The surface covered by this 63-residue minibinder was a patch of loops, bordered by strands and helices, on a Campylobacter protein of the redoxin superfamily. All structures and binding effects here were model predictions, and experiments might show otherwise.

Target sequence: MKKLIILSIFLTIFSGCQNENHHMSINDPVGIDTVYESGKLKIKGQNSPFVVFFFSATCGACSEQVPSLIELGKKFKNVKFIGIMGNSQGFDKDMKILKEKGVDFLTISSPKSVDYFSNAVGGIYGVPATFLFDKDGKIVKKYIGLTSKNIIEKDIKSLL

Starting binder: QYSPIMLFAKTLEALELVIQEHLEYLDENGYEPVDPEEVGYEPKVGPDYVYLDYYYKPKKENQ

Backbone model:
């Protein structure tokens, strides 16, 4: 009985009602749900521009970028900021890394979710990498490498 | 002195393609790589990947 229920749930997930994906977060108890379709990435319940920030545990320039993104998140409260941390070292270590870098926005580090977001932006070859999406889920700017707050701020303003 | 980006790939061969892609991005955005004589461009090996701290600076104005 329990095996049949578990198998049925498992098959439903794999048979892919599959434009929707749930992403667990290491620092937010709810996480987020997304749809990726026709080159657009949408976050369920989000109807405003959003920023996806890729980083890794051992990246110094990533740590330098974080204060800028925190300041922008405080200034633009309707713009969602999402961290994607590659090279997960397990939940406890990933949380310590977030605290050390001072990251306060929703961050995802599950390898499956990291691959999902990486593919949604066309692949990641370096960190830090920041992607600005409009309200329709289209990438309007990418910032590959450490990028000044003022550049990102001006681009966000142009979408609002 | 300070690396603004870490490039990575699965293999050293793939890392070379990544470097070429990033050079195009740098050129489009007004940057050029720092001279190899000034910094080390030595790939390092992680558990399942290779990586490289990469250094670039603004181009001089084209006038």
């Amino acid at each position: 009985m329990k095996k049949l229920i578990i198998l049925s749930i498992f098959l439903t997930i794999f048979s892919g009602c599959q434009n929707e994906n749930h992403h667990m977060s290491i620092n937010d108890p709810v996480g987020i749900d997304t749809v990726y379709e026709s080159g657009k990435l949408k976050i369920k319940g989000q109807n405003s521009p959003f920023v996806v920030f890729f980083f890794s545990a051992t990246c110094g320039a990533c740590s330098e970028q974080v204060p800028s993104l925190i300041e922008l998140g405080k200034k633009f409260k309707n713009v969602k900021f999402i961290g994607i941390m590659g090279n997960s070292q397990g939940f406890d270590k990933d949380m310590k890394i977030l605290k050390e870098k001072g990251v306060d926005f929703l961050t995802i580090s599950s390898p499956k979710s990291v691959d999902y977001f990486s593919n949604a932006v066309g692949g990641i070859y370096g960190v830090p990498a920041t992607f600005l999406f409009d309200k329709d889920g289209k990438i309007v700017k990418k910032y590959i490498g450490l990028t000044s707050k003022n550049i990102i701020e001006k681009d966000i303003k142009s979408l609002l | 002195q300070y690396s603004p980006i870490m490039l990575f790939a699965k293999t050293l061969e793939a890392l070379e393609l990544v470097i070429q892609e990033h050079l195009e991005y740098l050129d489009e955005n007004g940057y050029e790589p720092v001279d190899p004589e000034e910094v080390g461009y030595e790939p390092k090996v992680g558990p399942d990947y290779v990586y490289l701290d990469y250094y670039y600076k603004p181009k001089k104005e084209n006038q």

Each step changed the parent, meaning the best binder so far, and was compared with it.

## Step 1: F8E/E21S

F8E/E21S was examined, and predicted binding was greatly diminished. In the parent, F8 on the first strand lay against target I124, Y125, G126 and V127, while E21 on the first helix touched Y125. The variant had no reliable pose. Putting a charge into a largely nonpolar contact may have been costly, but the two changes were not separated.

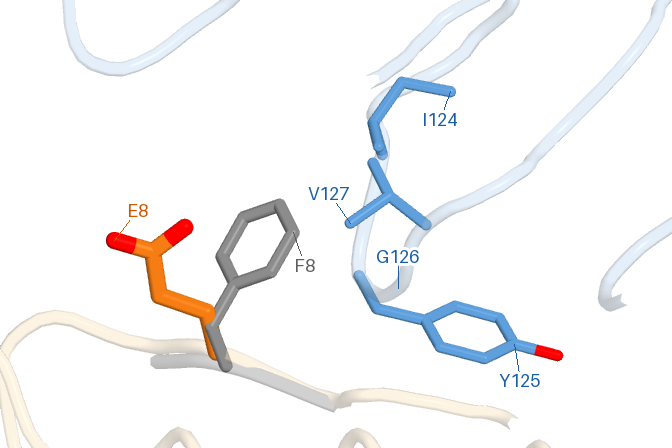
F8E laid onto the parent's pose beside target I124, Y125, G126 and V127, with the old side chain gray, the new one orange and the target's residues blue. These views use one predicted model apiece and draw its polar contacts as dashes; the text counts only contacts that most of the models share.

## Step 2: S3F

With S3F, predicted affinity fell. On the first strand, S3 had only grazed target A61, whereas F3 rested on L146. Binder P4 reached A61 and binder Y56 gained a hydrogen bond to the L146 backbone, but binder Y49 lost its bond to target N87. These mixed shifts did not clearly explain the decline.

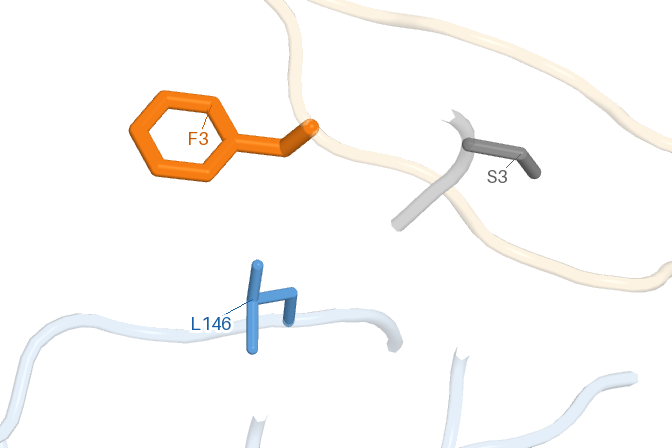
S3F near target L146, with the old binder laid onto the new pose.

## Step 3: H22F

Variant H22F showed about the same computed affinity as the parent. The helix residue still touched target Y125 and I144, although phenylalanine could not keep histidine's hydrogen bond to Y125. Contacts also shifted elsewhere: binder P4 lost its backbone bond to target L146, for example, while binder Y56 gained one. Gains and losses may have balanced, and the parent was retained.

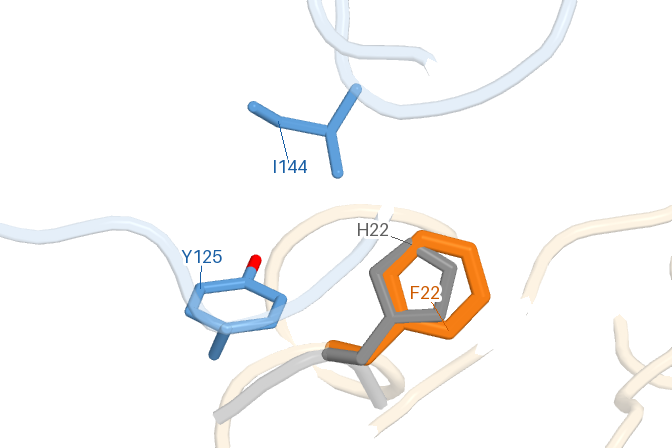
H22F beside target Y125 and I144.

## Step 4: P4A/M6L

The P4A/M6L variant was predicted to bind more strongly and became the parent. Both strand positions kept their backbone hydrogen bonds, to target L146 and V127 respectively, and L6 touched C59 as well as V127. Elsewhere, binder S3 bonded to the L146 backbone, and binder I5 and Y25 reached target V127 and Y143, while the F8–V127 and Y49–N87 contacts lapsed. Leucine may have fitted the nonpolar site better, or removing proline may have relaxed the strand; neither change was tested alone.

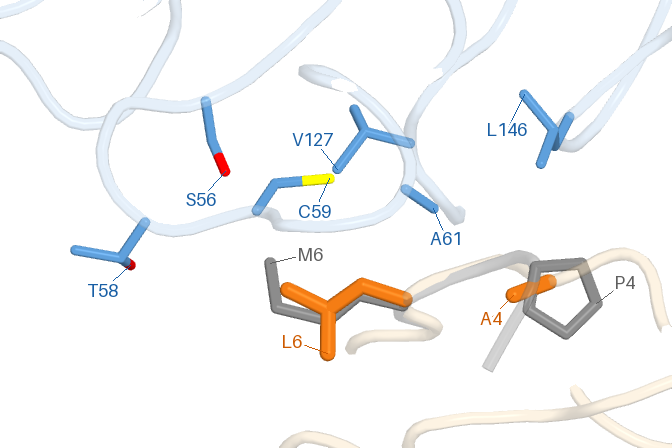
M6L and P4A among target S56, T58, C59, A61, V127 and L146.

## Step 5: A4L

For A4L, the prediction was weakened binding. L4 kept the backbone bond to target L146 and added contact with A61, but neighboring binder S3 lost its hydrogen bond to L146. The extra packing perhaps did not repay that disturbance.

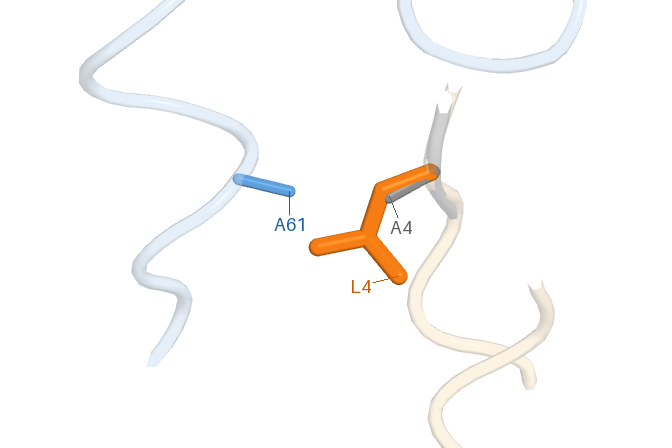
A4L next to target A61.

## Step 6: I5Y/Y25W

The modelled effect of I5Y/Y25W on binding was severely detrimental. In the parent, strand residue I5 sat against target G126, V127, I144 and G145. Helix residue Y25 touched Y143 and I144 and hydrogen-bonded to the backbone of K142 and I144. No dependable pose emerged for the variant. Tyrosine may have crowded position 5, and tryptophan lacked the hydroxyl at 25; either could have been responsible.

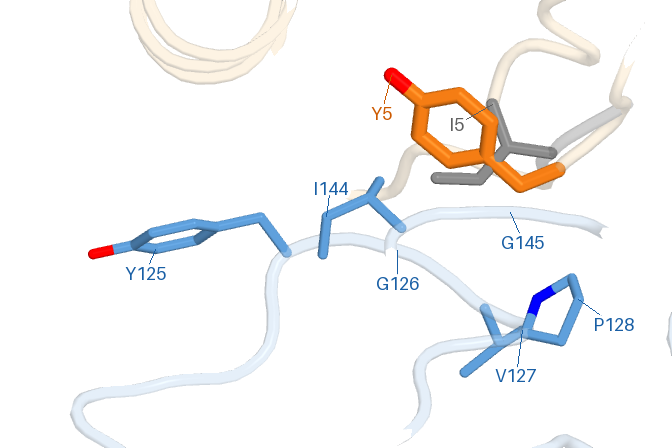
I5Y among target Y125, G126, V127, P128, I144 and G145.

## Step 7: A4F/Y49Q

A4F/Y49Q enhanced predicted binding and was carried forward. F4 retained the backbone bond to target L146 and spread across G60, A61, E64 and L146, where alanine had offered little side chain. Loop position 49 had no persistent target contact before or after. The broad ring was a plausible source of the gain, though this pair did not isolate it.

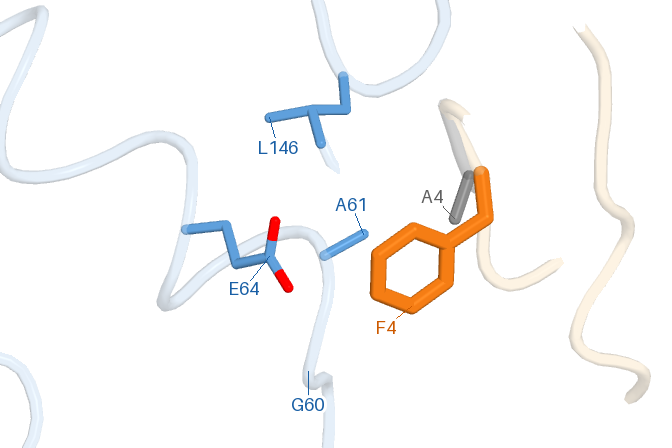
A4F against target G60, A61, E64 and L146.

## Step 8: Y56I

With Y56I, computed affinity dropped sharply. Y56, on the binder's third strand, had lain on target G145 and hydrogen-bonded to the L146 backbone. The variant could not be placed with confidence. Isoleucine had neither a flat ring to cover glycine nor a hydroxyl, suggesting that hydrophobicity alone was insufficient here.

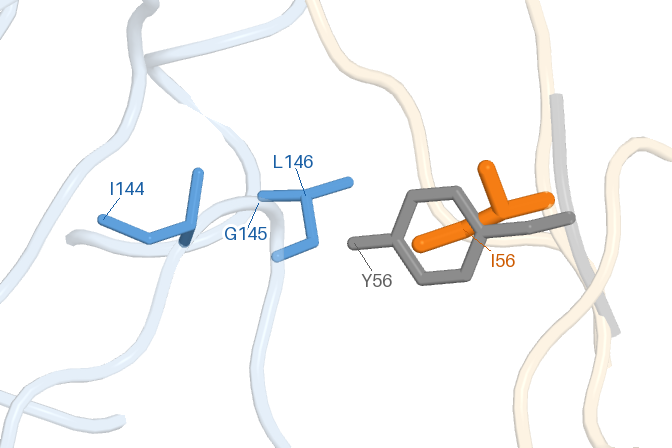
Y56I near target I144, G145 and L146.

## Step 9: V18E/H22R

Variant V18E/H22R gave a large loss in predicted affinity. Both helix residues had touched target Y125, with H22 also hydrogen-bonding to it and contacting I144. No credible pose remained. Two long, charged side chains probably suited this aromatic and aliphatic surface poorly, though their separate effects were unknown.

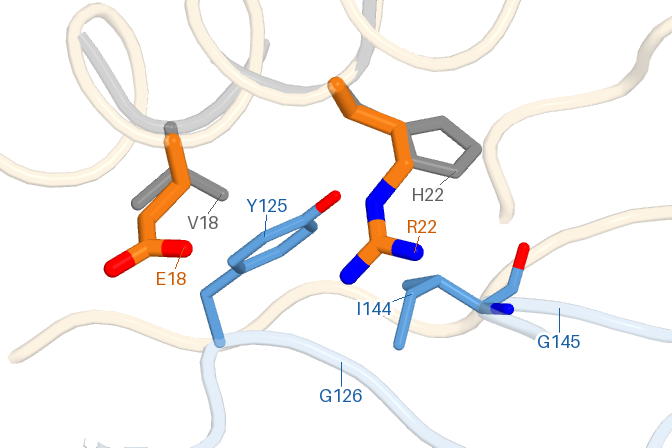
H22R and V18E laid onto the parent's pose near target Y125, G126, I144 and G145.

## Step 10: Y31L

The Y31L variant was expected to bind about as strongly as the parent, which was retained. Y31, on the second strand, had only brushed target I151, and L31 made no lasting contact. This peripheral position seemed to contribute little.

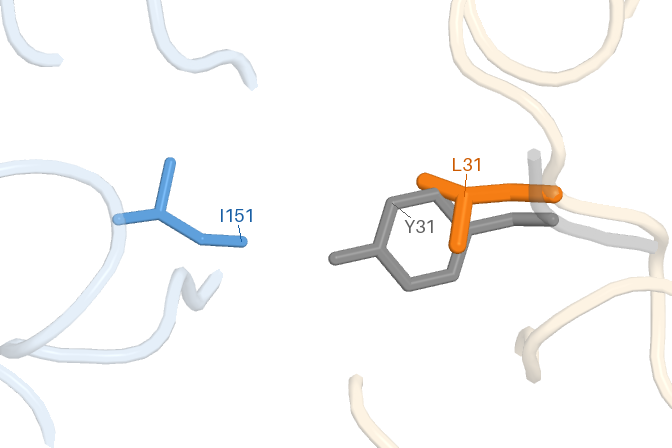
Y31L near target I151.

## Step 11: F4G/I5V

For F4G/I5V, the model indicated weaker binding. G4 preserved the backbone bond to target L146 but gave up all of the ring's packing. V5 still touched target V127 and G145 but no longer reached G126 or I144. Shrinking both side chains presumably left the surface underfilled.

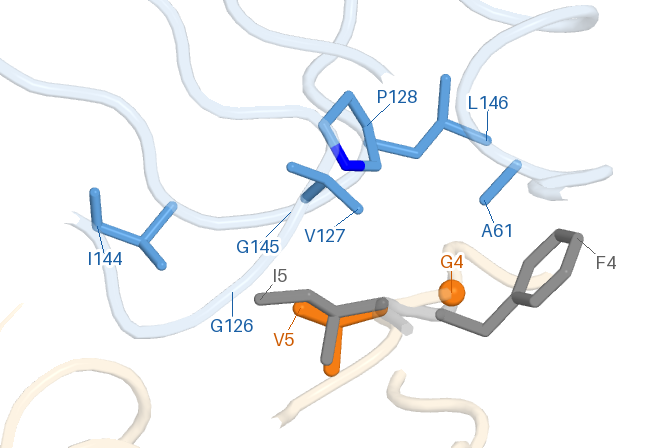
I5V and F4G among target A61, G126, V127, P128, I144, G145 and L146.

## Step 12: S3L

The predicted effect of S3L was favorable, and the variant became the parent. Serine's hydrogen bond to the target L146 backbone gave way to leucine packing on that residue. Nonpolar contact apparently outweighed the lost bond. Phenylalanine had also touched L146 in step 2 and fared worse, so shape or the different parent may have mattered.

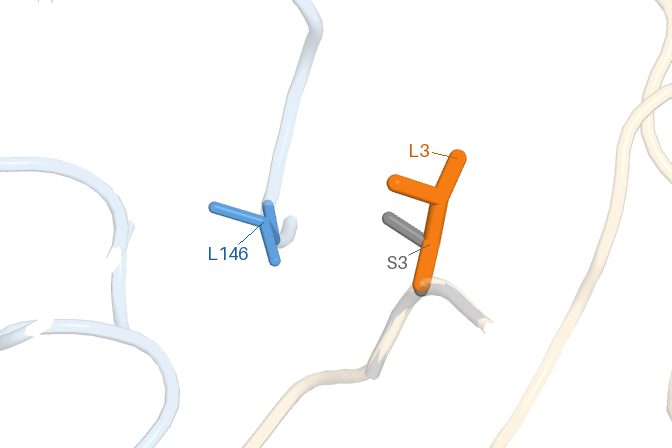
S3L beside target L146.

## Step 13: F8Q/Y25I

F8Q/Y25I greatly diminished modelled binding. It removed the F8 ring from target I124 through V127, along with the Y25 side chain that bonded to the K142 and I144 backbone. The variant found no convincing pose. Both aromatic residues may have been anchors, but neither was ever changed alone.

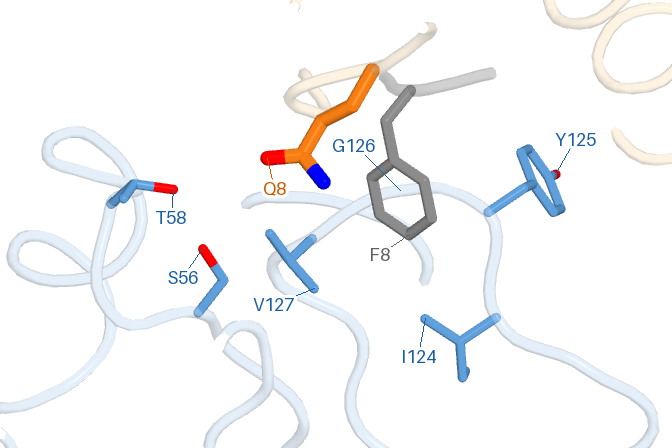
F8Q among target S56, T58, I124, Y125, G126 and V127.

## Step 14: F4L

With F4L, predicted affinity fell. Leucine kept the backbone bond to target L146 but packed only on A61, giving up G60, E64 and L146. This single change favored the ring at position 4. Leucine had also lost to alanine in step 5, so the preference seemed to reflect shape more than size alone.

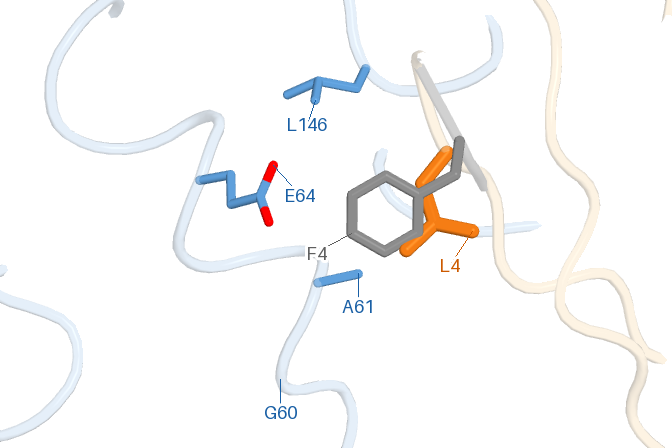
F4L beside target G60, A61, E64 and L146.

## Step 15: E21D/H22F

Variant E21D/H22F showed a steep loss in computed affinity and had no trustworthy pose. Aspartate shortened a helix side chain that had rested on target Y125, while phenylalanine removed the H22 hydrogen bond to the same residue. Either could have loosened the helix's hold.

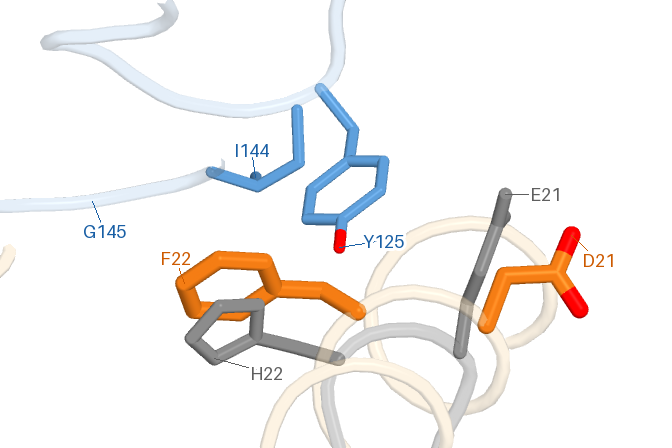
H22F and E21D laid onto the parent's pose near target Y125, I144 and G145.

## Step 16: H22F

The H22F variant was predicted to bind far less strongly than the parent, again without a reliable pose. H22F alone thus sufficed for a loss like that of step 15. The histidine's bond to target Y125 may have mattered more in this parent than in step 3, where the change was neutral, but the contacts did not show why.

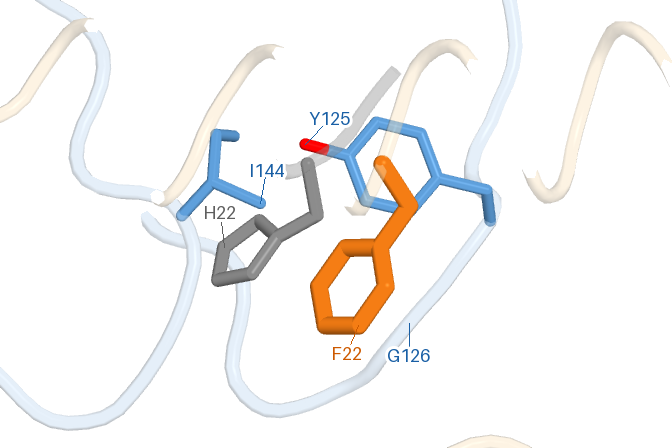
H22F laid onto the parent's pose near target Y125, G126 and I144.

## What the predictions favored

The best design came from step 12 and carried S3L/P4F/M6L/Y49Q relative to the start. Its predicted binding was far better, and its interface was modelled with confidence.

Final binder: QYLFILLFAKTLEALELVIQEHLEYLDENGYEPVDPEEVGYEPKVGPDQVYLDYYYKPKKENQ

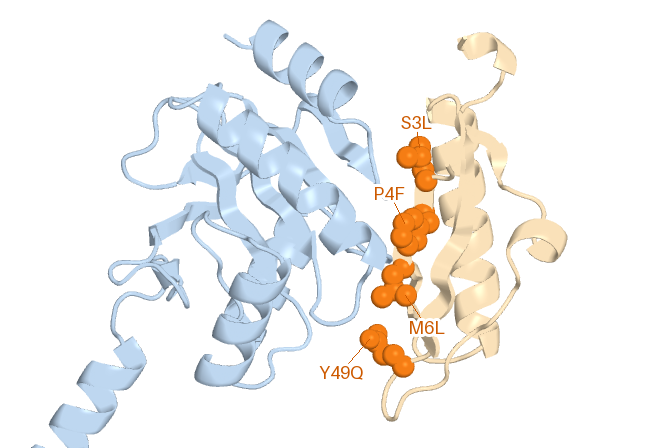
The whole final complex, with the target pale blue, the binder pale orange and the side chains that differ from the start as orange spheres.

The predictions favored a nonpolar first strand, with binder positions 4, 6 and 8 making backbone hydrogen bonds to target L146, V127 and Y125. The preferred side chains were leucine at 3 against L146, phenylalanine at 4 across G60, A61 and E64, and tyrosine at 56 over G145. Paired changes also supported, less directly, isoleucine at 5, leucine at 6 and phenylalanine at 8.

On the binder's helix, the best design kept V18, E21 and hydrogen-bonding H22 around target Y125, with Y25 bonded to the K142 and I144 backbone. Binder positions 31 and 49 made little or no contact.

The single changes to avoid were phenylalanine at 3 (tried only in the starting binder), leucine at 4, isoleucine at 56 and, in the final design, phenylalanine at 22. The pairs also argued against resizing position 5, making position 8 polar, replacing Y25, or putting charges at 18 and 22 beside target Y125.